# Mutations in a nanobody designed against Dyella Blc

The target was the outer membrane lipoprotein Blc from Dyella.

Target sequence: MRVPRIFVMALMAMLALPAARAQQLANAPVQQLDLKRYLGEWHEIAHLPMFFQRQCVDTISAAYRSLPDGQVSVHNACRTRDGQMDASDGVARTTPVAGALKVRFAPSWLAWVPWVWADYWVLEVDPEYRWALVGSPSRNYLWVLSRDAHMQRSQFEALRHRAQLRGYPIERLVMSAPLD

Starting nanobody, numbered sequentially along the chain: QVQLVESGGGLVQAGGSLRLSCAASGFTSSILVNAWFRRAPGKEREFVAAITSDGSSTYYADSVKGRFTISRDHAKNTVSLQMNSLRPEDTAVYYCAAVTLRYPAPGGYSFRVYWGQGTRVTVSA

Here is the predicted structure of the unmutated complex.
Amino acid sequence: MRVPRIFVMALMAMLALPAARAQQLANAPVQQLDLKRYLGEWHEIAHLPMFFQRQCVDTISAAYRSLPDGQVSVHNACRTRDGQMDASDGVARTTPVAGALKVRFAPSWLAWVPWVWADYWVLEVDPEYRWALVGSPSRNYLWVLSRDAHMQRSQFEALRHRAQLRGYPIERLVMSAPLD
Amino acid sequence: QVQLVESGGGLVQAGGSLRLSCAASGFTSSILVNAWFRRAPGKEREFVAAITSDGSSTYYADSVKGRFTISRDHAKNTVSLQMNSLRPEDTAVYYCAAVTLRYPAPGGYSFRVYWGQGTRVTVSA
């Protein structure tokens, strides 16, 4: 019985670790991104829910446009529970890593608050820029984006699986738009 | 229903003091920042002071630094603005504001700002 405690813990760890490592993907932003092609309108297909109540129910979109100073304007819109469209505006700035942006939605008089800037990591983008997987360093935020307000089921499931391999809690994903 | 109610406004002589108060009720999301703004007749609303909900950080417009102090009472869910060394140019309607999270979006948190109805401060020469 003395071997089971040491070898069982080591054996359980060894059996679990090889399988998990073989299927893991790094949680990191893409090293190359054509920002010009990334601009325009995106529809949210799915997201990880947050700890606070969400006001948006459907018709969730983000629009990105270049600004003269080299930053990117961010216009997020959605339909709320009362049937009205709601929107918020922010700004994104680039970093030395092409797929890593920083985004602020807070009004300018809150810019003195350090936590109003958030990481925006493009984890994957379609070669034709028709879909994107966006996450964060913490793995607490995840979005599946599409140029269309829908996505093929097989494509969504592939993205969901790769997010799982990156360590995201995909069992908590909430659908925001239909699958084909 | 979300509500912000200001009080403590009135008429005061130049060099005098007033304390404004703002009571918050009906919020379902945590307030992250409280602020005071003011609008003088014929002018746009301008920032006066802000405080984080834990009271750890404050920020003031240059025109009020050293004269105004923002504070928060967590037990009463109120925010106050102590206004000292008042000047005629401080005459305005003073508005309380509260900032909450809206929803996360790609690229971070969205925020919402709630406004009170205002309380009038008149500083006579």

All structures were generated by a model, and the effects on binding were computed from them rather than measured.

## A35R

Predicted binding was far weaker with A35R in CDR1. The original alanine lay against target W109, whereas the mutant could not be placed reliably on the target. A long, charged arginine probably did not fit where a methyl group had met the tryptophan. The starting design remained the parent sequence.

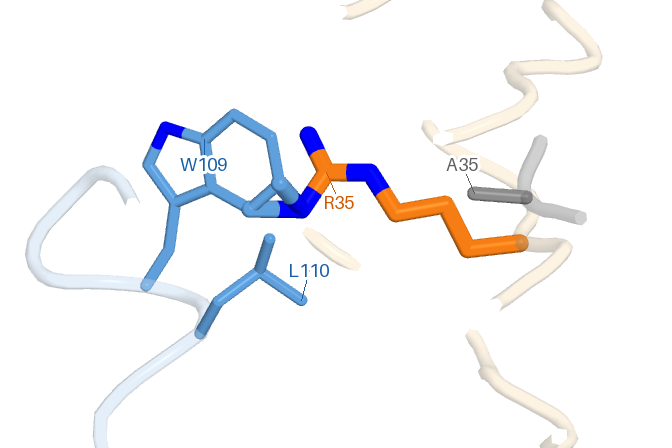
A35R beside target W109 and L110, with the old side chain in gray, the new one in orange and target residues in blue. Each close-up shows one of several predicted models, with close polar atoms joined by dashes; the text follows the consensus of the predictions, so the two can differ.

## V33A + F111Y

The double mutant V33A + F111Y ranked better and became the parent sequence. In CDR1, the smaller alanine preserved the contact with target L110. In CDR3, tyrosine still lay against target F105 and A106 but lacked the phenylalanine's contact with W115. These contacts did not explain the gain, and neither mutation could be credited alone.

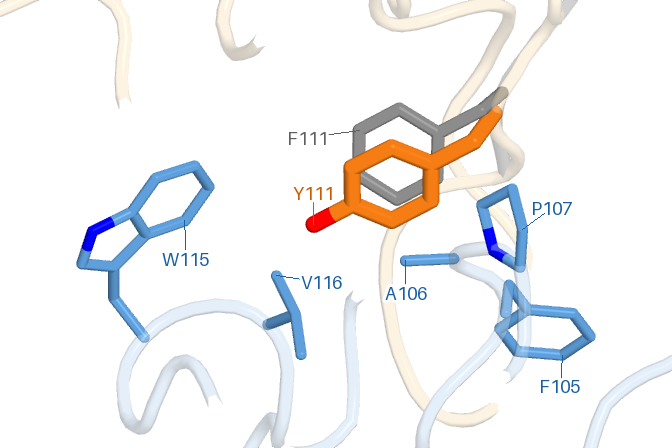
F111Y with target F105, A106, P107 and W115.

## V113I

Predicted affinity fell with V113I, and the mutation was discarded. Both side chains at this CDR3 position touched target P107 and W109, and binder A50 gained a contact with W109. No lost contact accounted for the decline, although the extra carbon may have crowded a site that valine already filled.

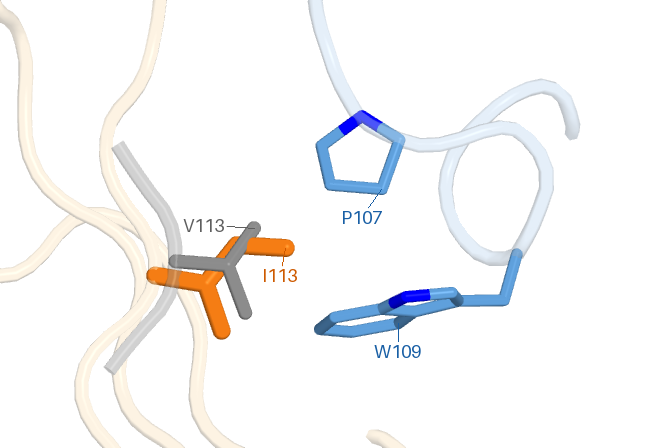
Binder V113I next to target P107 and W109.

## Y59F

Y59F left predicted binding about the same and was not kept. Either ring at this CDR2 position rested on target W112, suggesting that the tyrosine hydroxyl contributed little. Binder A50 again picked up target W109 without evident benefit.

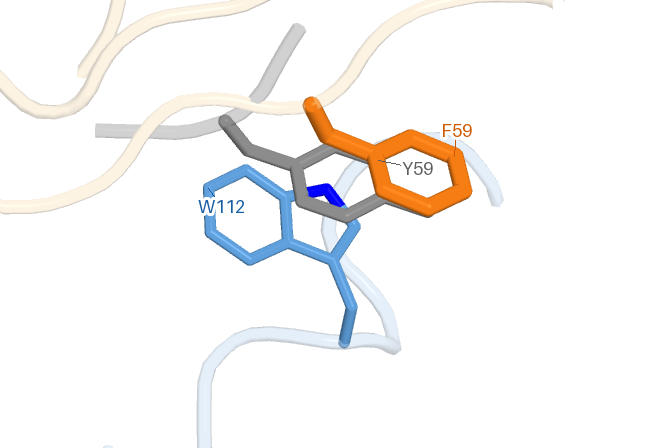
Y59F alongside target W112.

## Y109R

The CDR3 mutant Y109R ranked level with the parent sequence, which was retained. Tyrosine had contacted target M50, F52 and Y141, forming a hydrogen bond with the last, while arginine kept only F52. Binder L32 also lost target W115. The lost interactions therefore appeared dispensable or were offset in some unseen way.

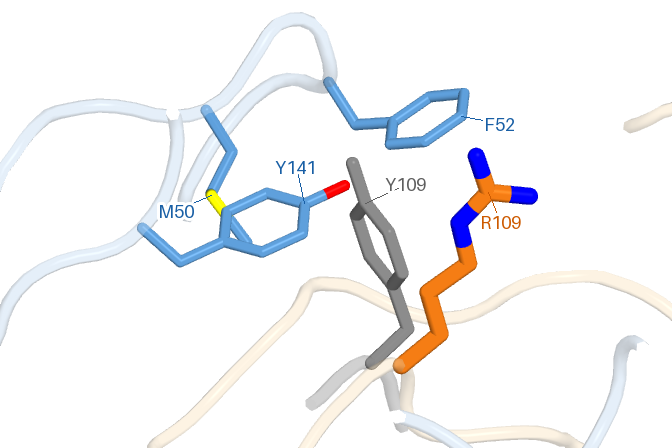
Y109R with target M50, F52 and Y141.

## G108L

Predicted affinity was essentially unchanged by G108L in CDR3. Glycine had only grazed target F105, A118 and W143, whereas leucine settled against V103 and F105. However, the backbone of binder P106 lost its hydrogen bond to target N76, possibly cancelling the benefit of the added hydrophobic contact. Glycine stayed in the parent sequence.

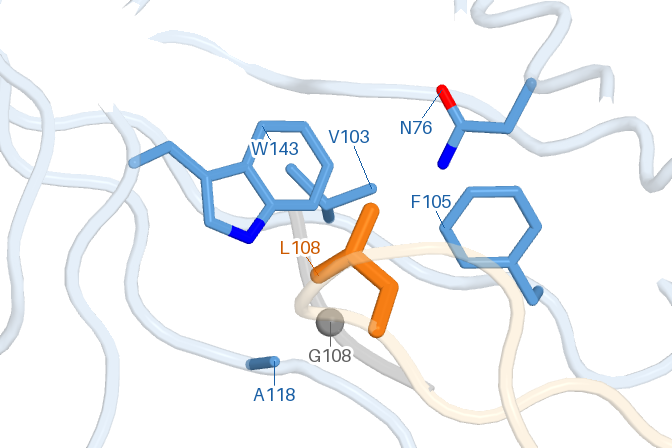
G108L among target N76, V103, F105, A118 and W143.

## A33Y + Y111H

Together, A33Y + Y111H were expected to hurt binding severely and were rejected. Binder A33 had touched target L110, and binder Y111 had touched target F105 and A106, but the mutant gave no trustworthy arrangement for comparison. Crowding by the new tyrosine or poorer packing by the smaller, more polar histidine could each have been responsible.

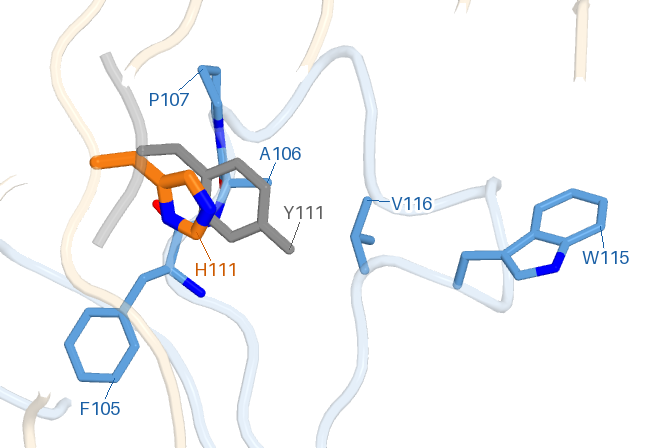
Y111H near target F105, A106, P107 and W115.

## P106I

Predicted affinity rose sharply with P106I in CDR3, and this mutant became the parent sequence. Proline had contacted target W143 and L145 and made a backbone hydrogen bond to N76. Isoleucine preserved all of these and also reached target E44, I60, S61 and A62. Its branched hydrocarbon chain probably filled space along the target's strands that proline had left empty.

Nearby, binder Y103 gained a contact with target Q55. Binder Y109 parted from target Y141 and instead formed a hydrogen bond with the backbone of target F51.

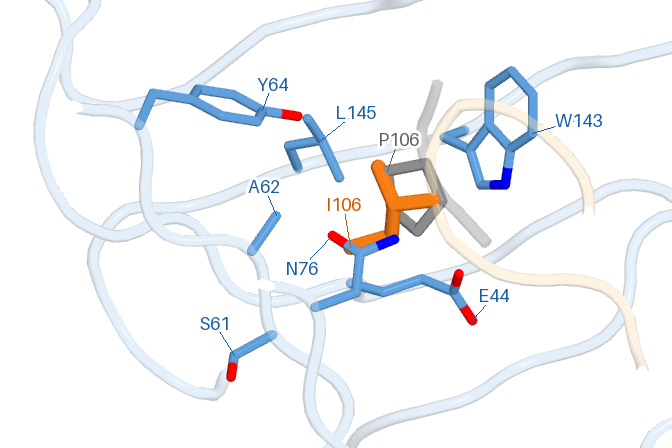
P106I amid target E44, S61, A62, N76, W143 and L145.

## A105I

A105I, at the adjacent position, strengthened predicted binding and was carried forward. Alanine had touched target N76, while isoleucine spanned both N76 and F105. Binder S110 also gained a hydrogen bond to target S88. Burying more nonpolar surface against the phenylalanine ring was a plausible source of the improvement.

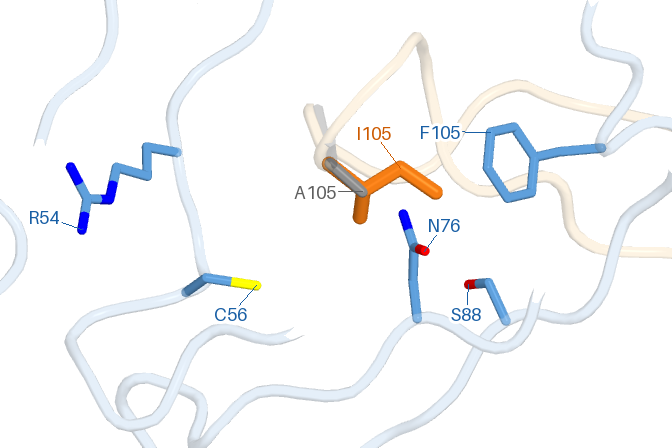
Binder A105I with target N76, S88 and F105.

## Y111D

With Y111D, predicted affinity was much lower, so tyrosine was retained. Aspartate exchanged the ring's packing against target F105 and A106 for a hydrogen bond to the A106 backbone, and binder V113 lost target P107. The new bond apparently could not repay the cost of removing a ring and placing a charge on a nonpolar patch.

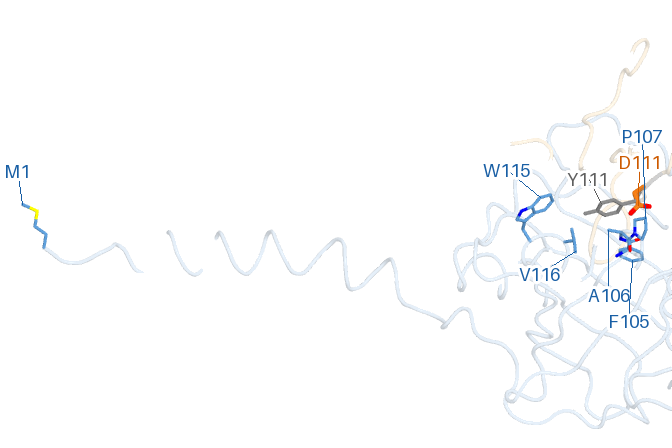
Y111D beside target F105, A106 and P107.

## Y111I

The Y111I mutant ranked worse and was set aside. Like tyrosine, isoleucine contacted target F105 and A106, though binder Y109 lost its hydrogen bond to the target F51 backbone. Hydrophobicity alone seemed insufficient at position 111, where a broad, flat ring may have covered the surface better than a branched chain.

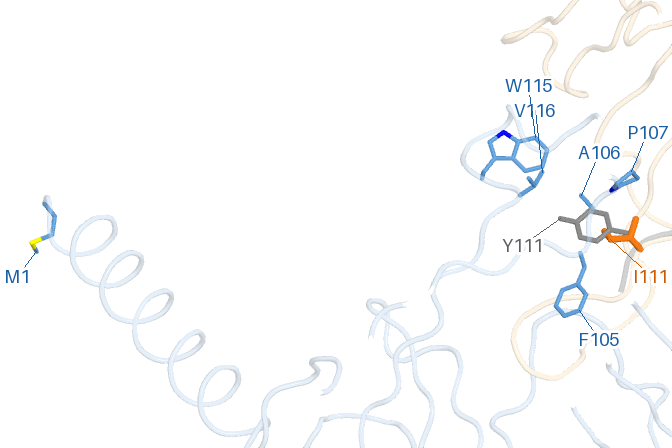
Y111I beside target F105, A106 and P107.

## I106N + G107V

Predicted binding weakened with I106N + G107V, and neither mutation was adopted. Asparagine touched target I60 and N76 and made hydrogen bonds with E44 and, through the backbone, W143. It gave up the isoleucine's packing on target residues including S61, A62 and L145. Valine lay against target Y120 and W143, which glycine had only brushed, and took over the backbone hydrogen bond to N76.

Binder I105 exchanged target F105 for C56 and A77, binder Y103 gained target F52, and binder Y109 lost its bond to target F51. Polar contacts seemed a poor substitute for the isoleucine's packing, although the valine could also have contributed to the loss.

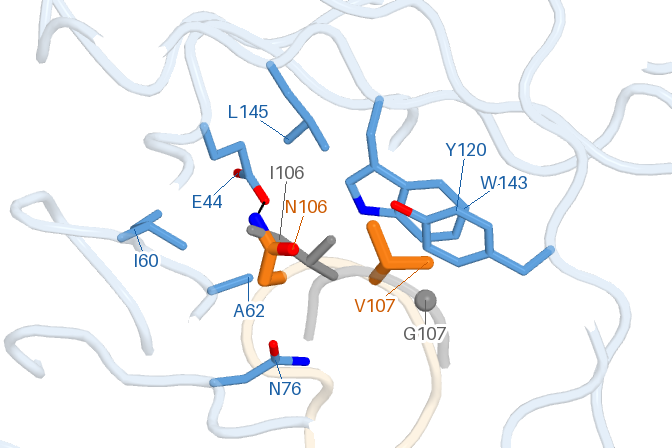
I106N + G107V with target E44, I60, N76, Y120 and W143.

## R102L + P104L

R102L + P104L in CDR3 was expected neither to help nor to hurt, and the parent sequence stood. Leucine at 102 lost the arginine's salt bridge to target D86 and scarcely reached F52 and R54. Leucine at 104 kept target M50 but traded F52 for Y141 and W143. Binder Y103 gained packing with target R54, C78 and D86, while binder Y109 lost target M50 and the bond to F51. These gains and losses may have balanced.

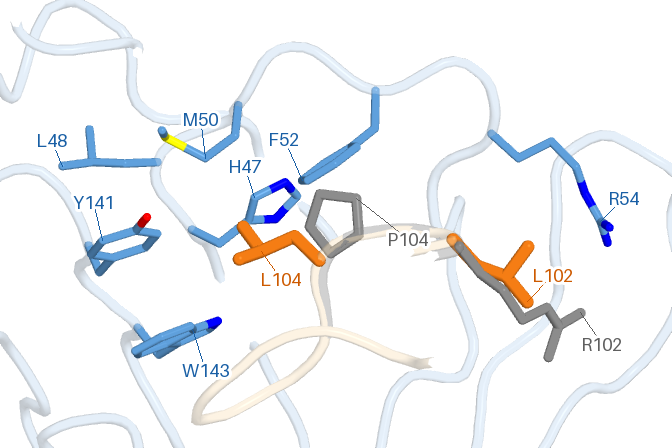
R102L + P104L near target M50, F52, R54, Y141 and W143.

## I106P + Y111F

The double reversion I106P + Y111F ranked far worse and was discarded. Proline kept target W143 and the backbone hydrogen bond to N76 but lost E44, I60, S61, A62 and L145. Phenylalanine preserved the tyrosine's contacts with target F105 and A106, while binder Y109 lost its bond to target F51. Given the earlier effect of P106I alone, position 106 was the likelier cause, though this mutant did not separate the two.

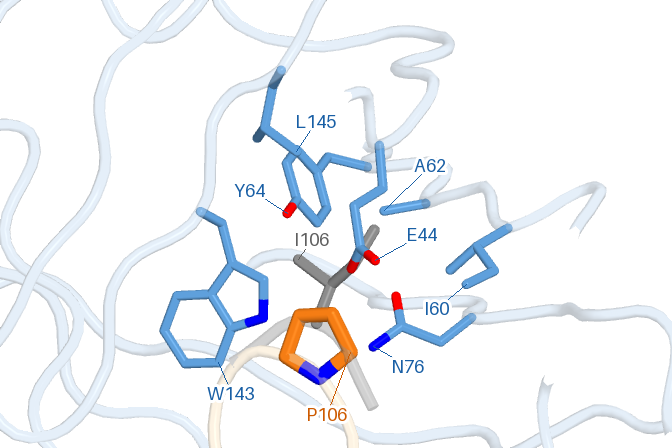
I106P amid target E44, I60, A62, N76, W143 and L145.

## Y109P

Predicted affinity held steady with Y109P, which was not carried forward. Proline kept target F52 but lost M50 and the hydrogen bond to the F51 backbone, and binder S110 lost its bond to target S88. As with arginine, this suggested a tolerant position, and it made the lost F51 bond an unlikely explanation for the earlier declines.

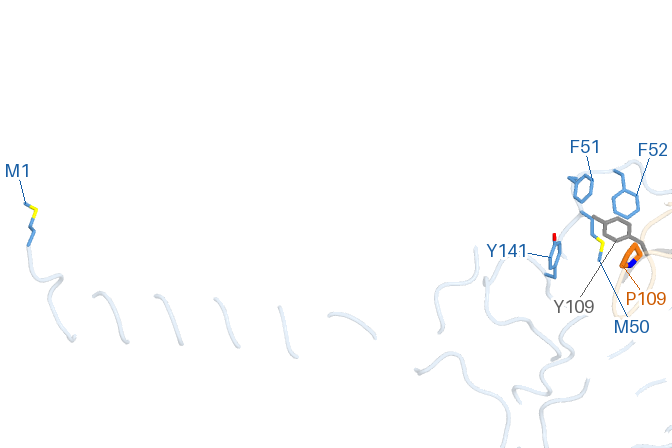
Y109P with target M50, F51, F52 and Y141.

## The final design

The best design carried V33A + A105I + P106I + F111Y. It ranked far better than the starting nanobody, and its interface was predicted with confidence.

Final sequence: QVQLVESGGGLVQAGGSLRLSCAASGFTSSILANAWFRRAPGKEREFVAAITSDGSSTYYADSVKGRFTISRDHAKNTVSLQMNSLRPEDTAVYYCAAVTLRYPIIGGYSYRVYWGQGTRVTVSA

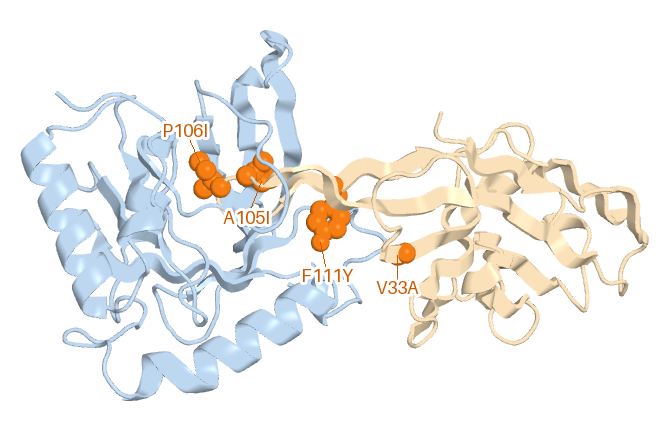
The whole final complex, with the target in pale blue, the binder in pale orange and side chains that differ from the start as orange spheres.

The predictions favored a binder that engaged two largely hydrophobic regions. Along the target's strands, the clearest gains came from branched nonpolar side chains in CDR3: binder I106 against target I60, A62, W143 and L145, and binder I105 against target N76 and F105. Proline at 106 was disfavored, as was asparagine when paired with G107V.

The target segment from F105 to W115 was best matched by a six-membered aromatic ring at binder 111, small residues at binder 33 and 35, and valine at binder 113. Framework residues F37 and F47 also contacted target W109, and either tyrosine or phenylalanine at binder 59 suited target W112. Binder positions 108 and 109 tolerated the changes tried, as did 102 and 104 together. The predictions argued against arginine at binder 35, aspartate or isoleucine at 111, isoleucine at 113, and the combination A33Y + Y111H.